# Nanobody variants against the DRBM domain of ribonuclease 3

The target was the DRBM domain of ribonuclease 3 from Dehalococcoides mccartyi.

Target sequence: DYKSRLQELIQAQLQLTPRYRITNFSGPEHNRLFIAEVYAEDRVFAEGSGRSKKEAETNAAKVALQQFEN

Starting nanobody, numbered sequentially along the chain: QVQLVESGGGLVQPGGSLRLSCAASGFTFRLSFMYWVRQAPGKGPEWLSHMNLVTGYKKYTDSVKGRFTISRDNAKNTLYLQMNSLKPDDTAVYYCVASEFGRGSVYYWGQGTQVTVSS

All structures, gains and losses here are computed estimates rather than measurements.

## Phe33→Trp, Leu53→Tyr and Gly102→Arg

In the starting binder, Phe33 (CDR1) grazed the target's Gln67 and Phe68, Leu53 (CDR2) packed on its Leu14, and Gly102 (CDR3) shared a backbone hydrogen bond with its Val44. Modeled together, these changes appeared to enhance binding, and the candidate became the current lead.

Trp33 packed against the target's Gln67 and Phe68, Tyr53 spanned its Leu14, Phe45 and Phe68, and Arg102 hydrogen-bonded to Gln67 and the Asn70 backbone. The pose also shifted. The binder's Arg30 gained a salt bridge to target Glu41, and its Leu31 and Ser32 replaced Thr28 and Phe101 as hydrogen-bond partners of target Arg43. Larger aromatics plausibly covered the hydrophobic surface better, but no single change could be credited.

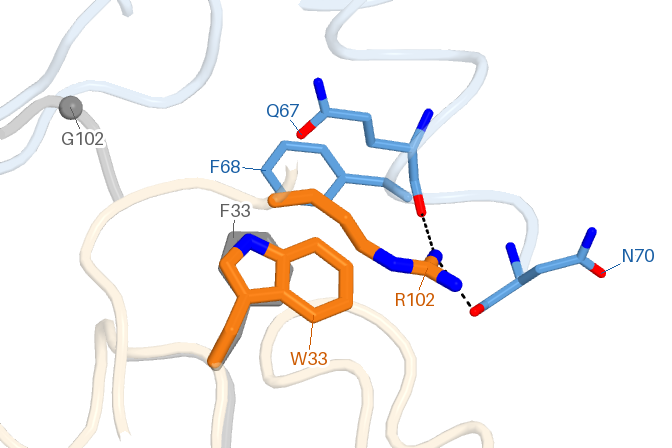
Gly102→Arg and Phe33→Trp near target Gln67, Phe68 and Asn70, with the old binder overlaid on the new pose (old side chains gray, new orange, target blue). These views use one predicted model apiece and draw its polar contacts as dashes; the discussion ignores those that don't recur across predictions.

## Tyr57→Lys, Phe101→Leu and Arg102→Val

The lead's Tyr57 (CDR2) rested on target Asn70, Phe101 (CDR3) on target Val44 and Phe45, and Arg102 on target Gln67. In predicted binding, this candidate was a step backward.

Lys57 hydrogen-bonded to the target's Glu69 backbone, but Leu101 only brushed the surface and Val102 made no lasting contact. The binder's Glu100 also lost its hydrogen bond to target Val44. The shorter side chains likely loosened CDR3's hold.

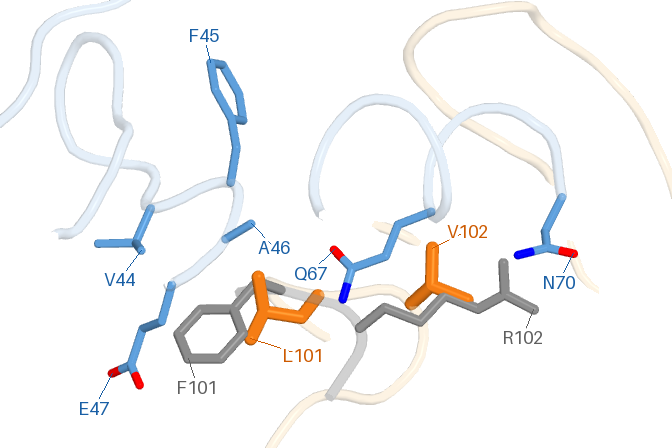
Phe101→Leu and Arg102→Val near target Val44, Phe45, Gln67 and Asn70.

## Arg30→Leu, Leu31→Val and Ser32→Asn

In CDR1, Arg30 paired with target Glu41, Leu31 nestled among target Leu14, Leu16, Glu41 and Arg43, and Ser32 hydrogen-bonded to that arginine. According to the model, changing all three probably impaired binding severely.

No reliable complex emerged. Leucine cannot form a salt bridge and valine has less reach than leucine, so either loss might have contributed.

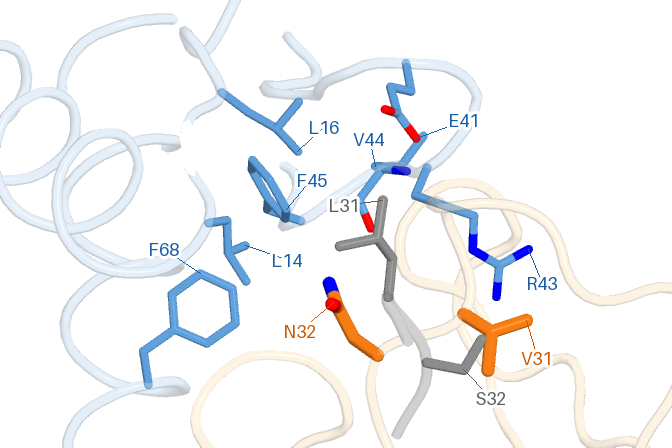
Leu31→Val and Ser32→Asn overlaid on the lead's pose, near target Leu14, Leu16, Glu41 and Arg43.

## Arg30→Asn, Ser32→Leu and Val54→Arg

Besides the binder's links to target Glu41 and Arg43, this candidate altered Val54 (CDR2), which sat against target Leu9, Ile10, Gln13 and Phe68. The changes yielded a much looser predicted binder.

Its placement was uncertain. Arginine seemed ill suited to a largely hydrophobic site, although the two CDR1 changes could also have been responsible.

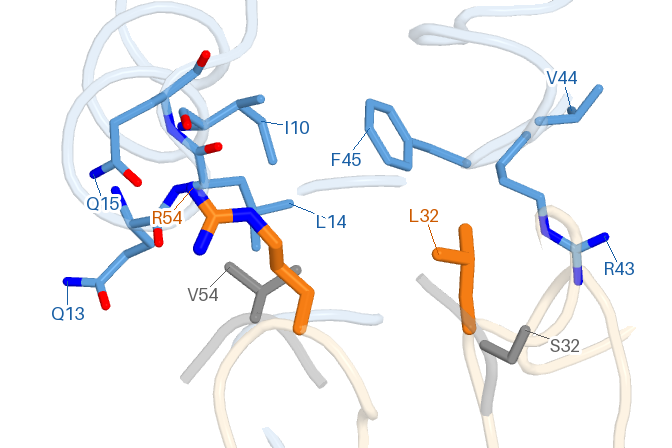
Val54→Arg and Ser32→Leu overlaid on the lead's pose, near target Ile10, Gln13, Leu14 and Arg43.

## Phe101→Met

The binder's Phe101 lay against Val44 and Phe45 on a target strand. Methionine here appeared to enhance modeled binding, and this candidate took over as the current lead.

Met101 kept both contacts and extended to the target's Ala46 and Glu47. A flexible, unbranched side chain probably followed the strand better than a rigid ring.

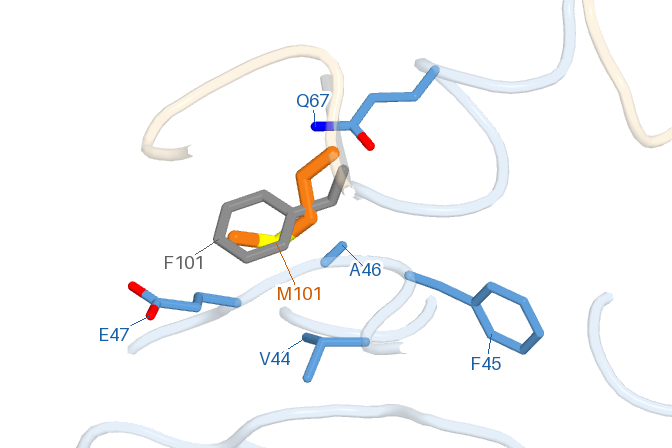
Phe101→Met beside target Val44, Phe45, Ala46 and Glu47.

## Tyr53→Lys and Ser99→Thr

The binder's Tyr53 covered target Leu14, Phe45 and Phe68, while Ser99 (CDR3) just skimmed target Arg43. For predicted binding, the pair was a large step backward.

The model found no dependable arrangement. Putting a charge on that hydrophobic patch was a likely cause, though Thr99 was not tested separately.

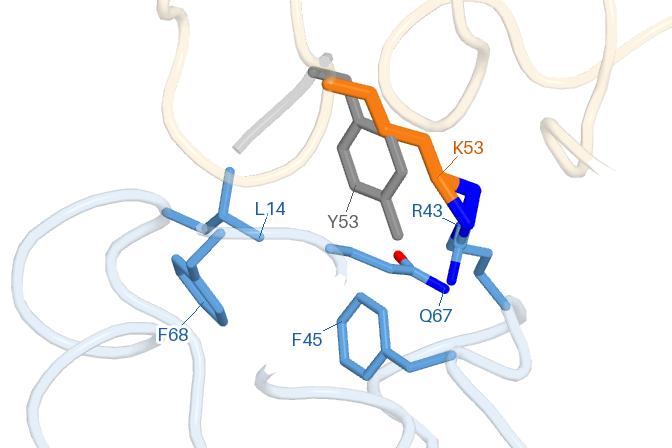
Tyr53→Lys near target Leu14, Phe45 and Phe68.

## Arg30→Leu

This change replaced only the binder's partner for target Glu41. Judging by the prediction, it probably weakened binding greatly.

This one change was enough to leave the docking unresolved, suggesting that the salt bridge helped fix the binder's orientation. It might also have accounted for the earlier CDR1 triple's result.

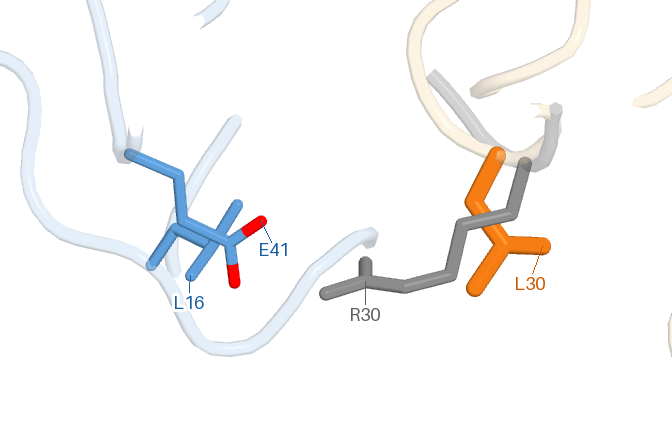
Arg30→Leu overlaid on the lead's pose, near target Leu16 and Glu41.

## Trp33→Phe, Ser99→Glu and Arg102→Gly

The binder's Trp33 and Arg102 both leaned on target Gln67, with Trp33 also against Phe68, while Ser99 lay at the edge of target Arg43. These changes gave a far looser binder in the model.

No convincing pose remained. The two reversions may have removed support along the target's last helix, but the starting design had docked with both residues, so Glu99 or the combination was also suspect.

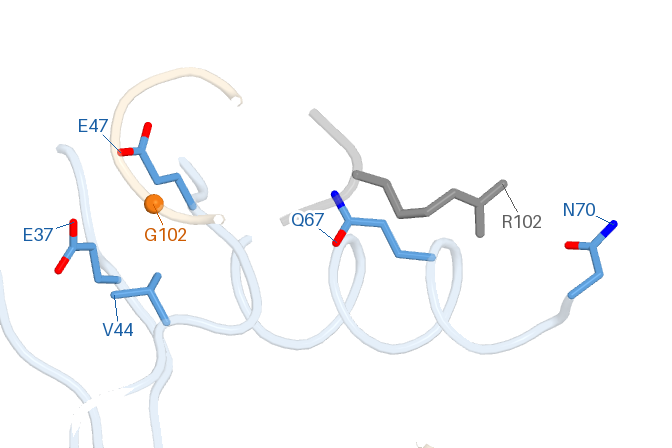
Arg102→Gly overlaid on the lead's pose, near target Val44, Gln67 and Asn70.

## Thr55→Leu and Met101→Leu

The binder's Thr55 (CDR2) hardly reached target Phe68, whereas Met101 ran along the target from Val44 to Glu47. The modeled pair appeared to impair binding sharply.

The complex could not be placed reliably. Branched leucine may lack methionine's reach, consistent with its earlier sparse contact, but it was never tried alone.

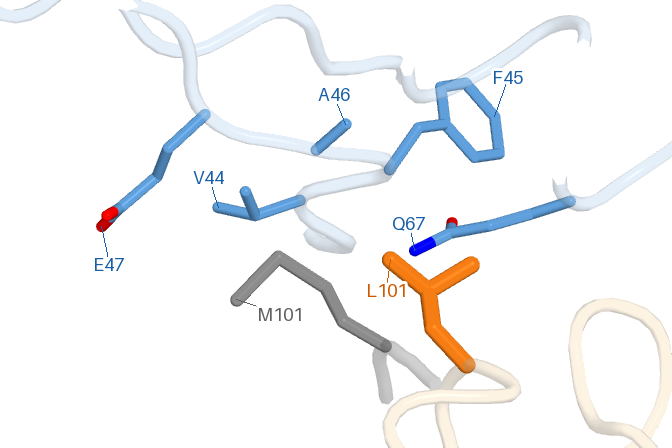
Met101→Leu near target Val44, Phe45, Ala46 and Glu47.

## Leu31→Ile and Arg102→Gly

The binder's Leu31 fitted between target Leu14, Leu16, Glu41 and Arg43, and Arg102 held the backbone of target Gln67 and Asn70. In expected binding, this candidate fell well behind the current lead.

Its pose was indeterminate. Isoleucine branches closer to the backbone and may have fitted poorly, while glycine offered no side chain for hydrogen bonding.

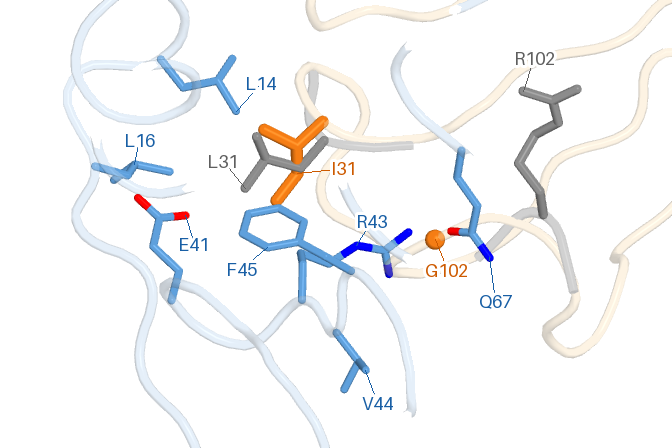
Leu31→Ile and Arg102→Gly overlaid on the lead's pose, near target Leu14, Leu16, Arg43 and Gln67.

## Ser99→Glu, Glu100→Gln and Arg103→Gly

In CDR3, Glu100 packed on target Arg43 and Val44 and hydrogen-bonded to the Val44 backbone. Ser99 and Arg103 only grazed target Arg43 and Gln67, respectively. The prediction was that these changes probably harmed binding substantially.

Glu99 and Gln100 scarcely met Arg43, and Gly103 had no stable contact. The binder's Thr28 and Ser32 also lost their hold on Arg43, and its Tyr53 left target Leu14. Moving the negative charge one position apparently did not compensate for losing Glu100, although Gly103 complicated that reading.

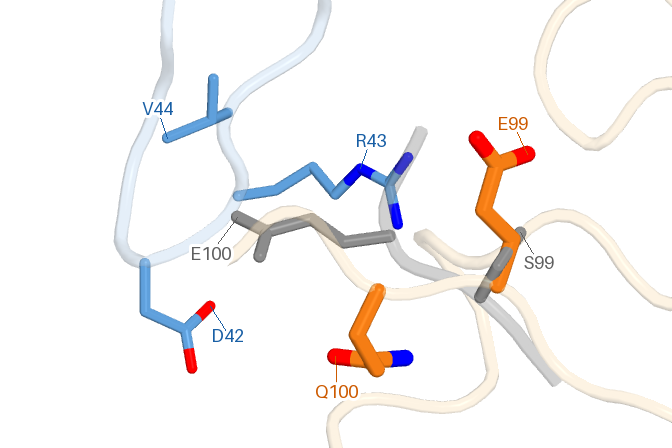
Glu100→Gln and Ser99→Glu near target Asp42, Arg43 and Val44.

## Tyr57→Phe

The binder's Tyr57 packed against Asn70, the last residue of the target sequence. Removing its hydroxyl yielded a much looser predicted binder.

Phe57 still rested on Asn70. The binder's Glu100 gained a salt bridge to target Arg43, while its Thr28 stopped packing there. These small differences did not explain so large a drop.

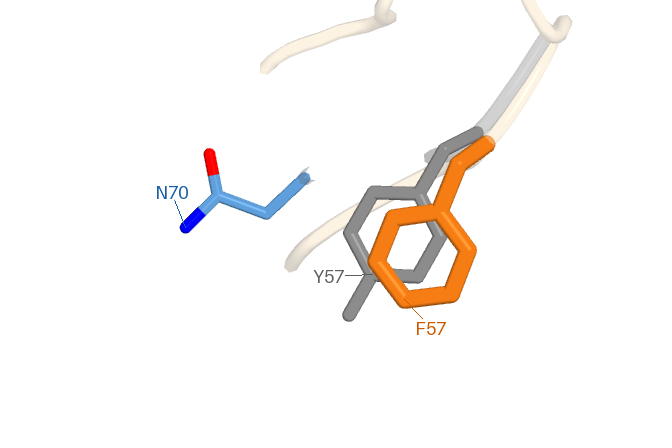
Tyr57→Phe beside target Asn70.

## Tyr53→Thr

The lead's Tyr53 bridged Leu14, Phe45 and Phe68 of the target. Threonine in its place appeared to impair modeled binding heavily.

No trustworthy pose was found. Threonine was probably too short to span the patch. Together with the lysine candidate, this pointed to a need for a large, uncharged side chain.

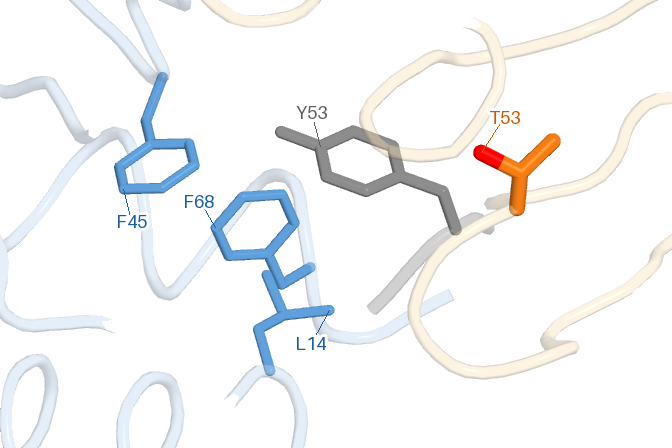
Tyr53→Thr overlaid on the lead's pose, near target Leu14, Phe45 and Phe68.

## Tyr57→Phe and Tyr107→Lys

The binder's Tyr57 lay on target Asn70, while Tyr107 (CDR3) had no persistent contact with the target. In predicted binding, the pair was a large improvement, and it became the current lead.

Phe57 kept its packing, Lys107 made no lasting contact, and the binder's Arg102 lost its hydrogen bond to the target's Asn70 backbone. Since Phe57 alone had fared badly, Lys107 made the difference in this background. The contacts did not show why, though an indirect effect on CDR3's shape was conceivable.

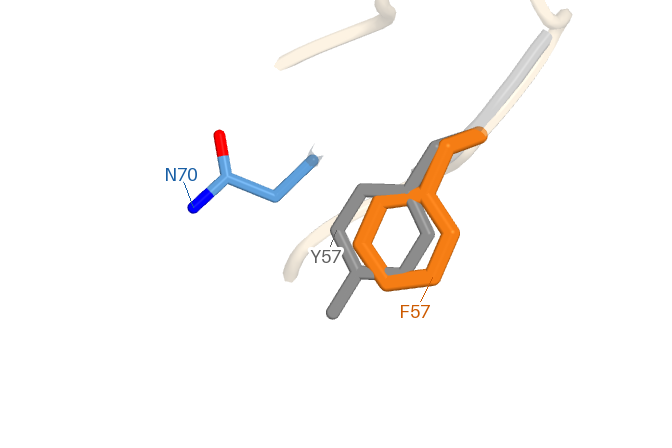
Tyr57→Phe beside target Asn70.

## Arg30→Ser and Val54→Thr

The binder's Arg30 paired with target Glu41, and Val54 packed among target Leu9, Ile10, Gln13 and Phe68. By the model's estimate, these changes probably cost a great deal of binding.

The docking was again unreliable. Losing the salt bridge fitted every earlier result at position 30, so the effect of the more polar Thr54 stayed unknown.

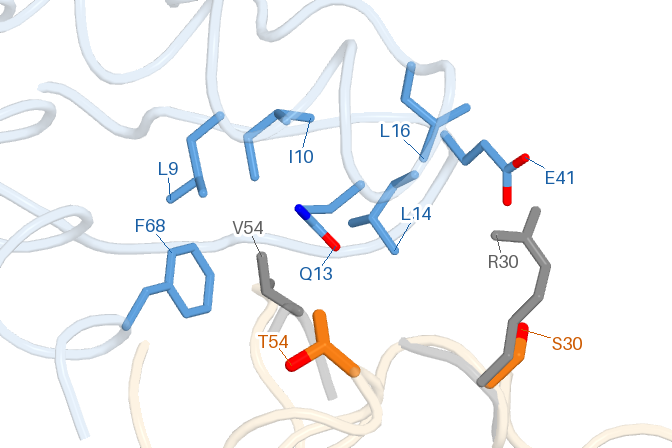
Val54→Thr and Arg30→Ser overlaid on the lead's pose, near target Leu9, Ile10, Glu41 and Phe68.

## Trp33→Ser, Glu100→Gln and Arg102→Tyr

The lead's Trp33 covered target Gln67 and Phe68, Glu100 engaged target Arg43 and Val44, and Arg102 hydrogen-bonded to target Gln67. Replacing them produced a far looser modeled binder.

No credible complex formed. Giving up an aromatic surface and two charged side chains at once likely removed too much support.

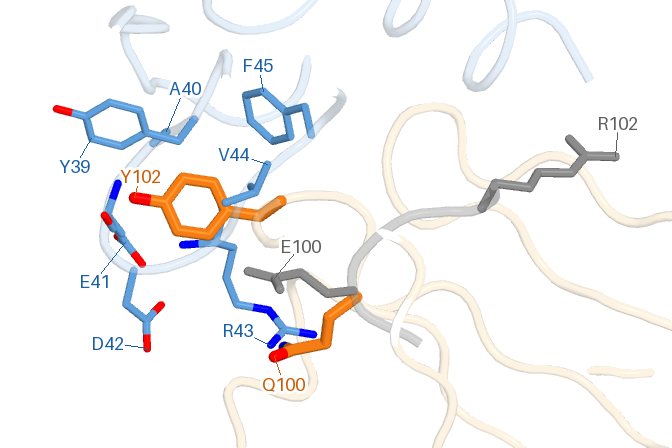
Arg102→Tyr and Glu100→Gln overlaid on the lead's pose, near target Glu41, Asp42, Arg43 and Val44.

## Ser99→Tyr

The binder's Ser99 had only glancing contact with target Arg43. Modeled alone, tyrosine appeared to impair binding markedly.

The pose became uncertain, which so slight a contact could not explain. Every larger residue tried here came in a poorer candidate, so the base of CDR3 may have had little spare room.

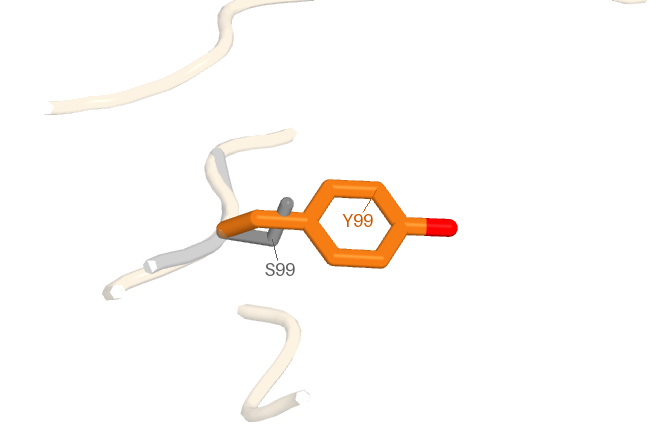
Ser99→Tyr overlaid on the lead's pose, with no target residue close enough to draw.

## Tyr53→Leu, Thr55→Tyr and Arg103→Tyr

The binder's Tyr53 sat on target Leu14, Phe45 and Phe68, while Thr55 and Arg103 lightly brushed target Phe68 and Gln67, respectively. For predicted binding, this candidate was a major step backward.

It had no well-defined pose. Leu53 had reached only Leu14 in the starting design, so reduced coverage was plausible, as was crowding by the new tyrosines.

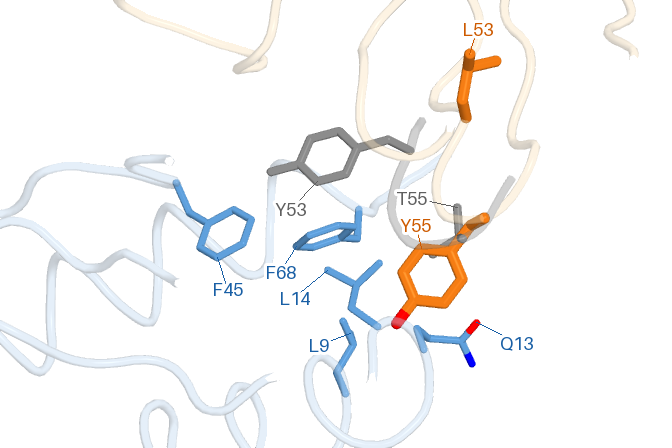
Thr55→Tyr and Tyr53→Leu near target Leu9, Gln13, Leu14, Phe45 and Phe68.

## The best design and what the predictions favor

The best design carried Phe33→Trp, Leu53→Tyr, Tyr57→Phe, Phe101→Met, Gly102→Arg and Tyr107→Lys. It had a confidently modeled interface and far better predicted binding than the start.

Final sequence: QVQLVESGGGLVQPGGSLRLSCAASGFTFRLSWMYWVRQAPGKGPEWLSHMNYVTGFKKYTDSVKGRFTISRDNAKNTLYLQMNSLKPDDTAVYYCVASEMRRGSVKYWGQGTQVTVSS

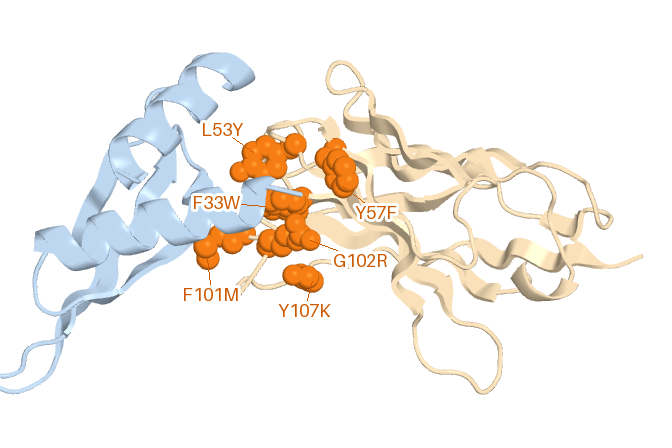
The final complex, with the target pale blue, the binder pale orange and side chains that differ from the start as orange spheres.

The predictions favored hydrophobic cover for the target's Leu14, Phe45, Phe68 and their neighbors: large aromatics at binder positions 33 and 53, with Leu31 and Val54 alongside. Flexible Met101 suited the target strand from Val44 to Glu47.

Around that core, they favored the binder's Arg30 opposite target Glu41, its Ser32 and Glu100 at target Arg43 and Val44, and its Arg102 at target Gln67. Single changes supported Arg30, Tyr53, Met101 and a small residue at 99 most directly. Phe57 was favored only together with Lys107, for reasons that remained unclear.

The predictions argued against removing the positive charge at binder position 30, putting small or charged residues on the hydrophobic patch, shortening the side chains at 101 and 102, and adding bulk at 99.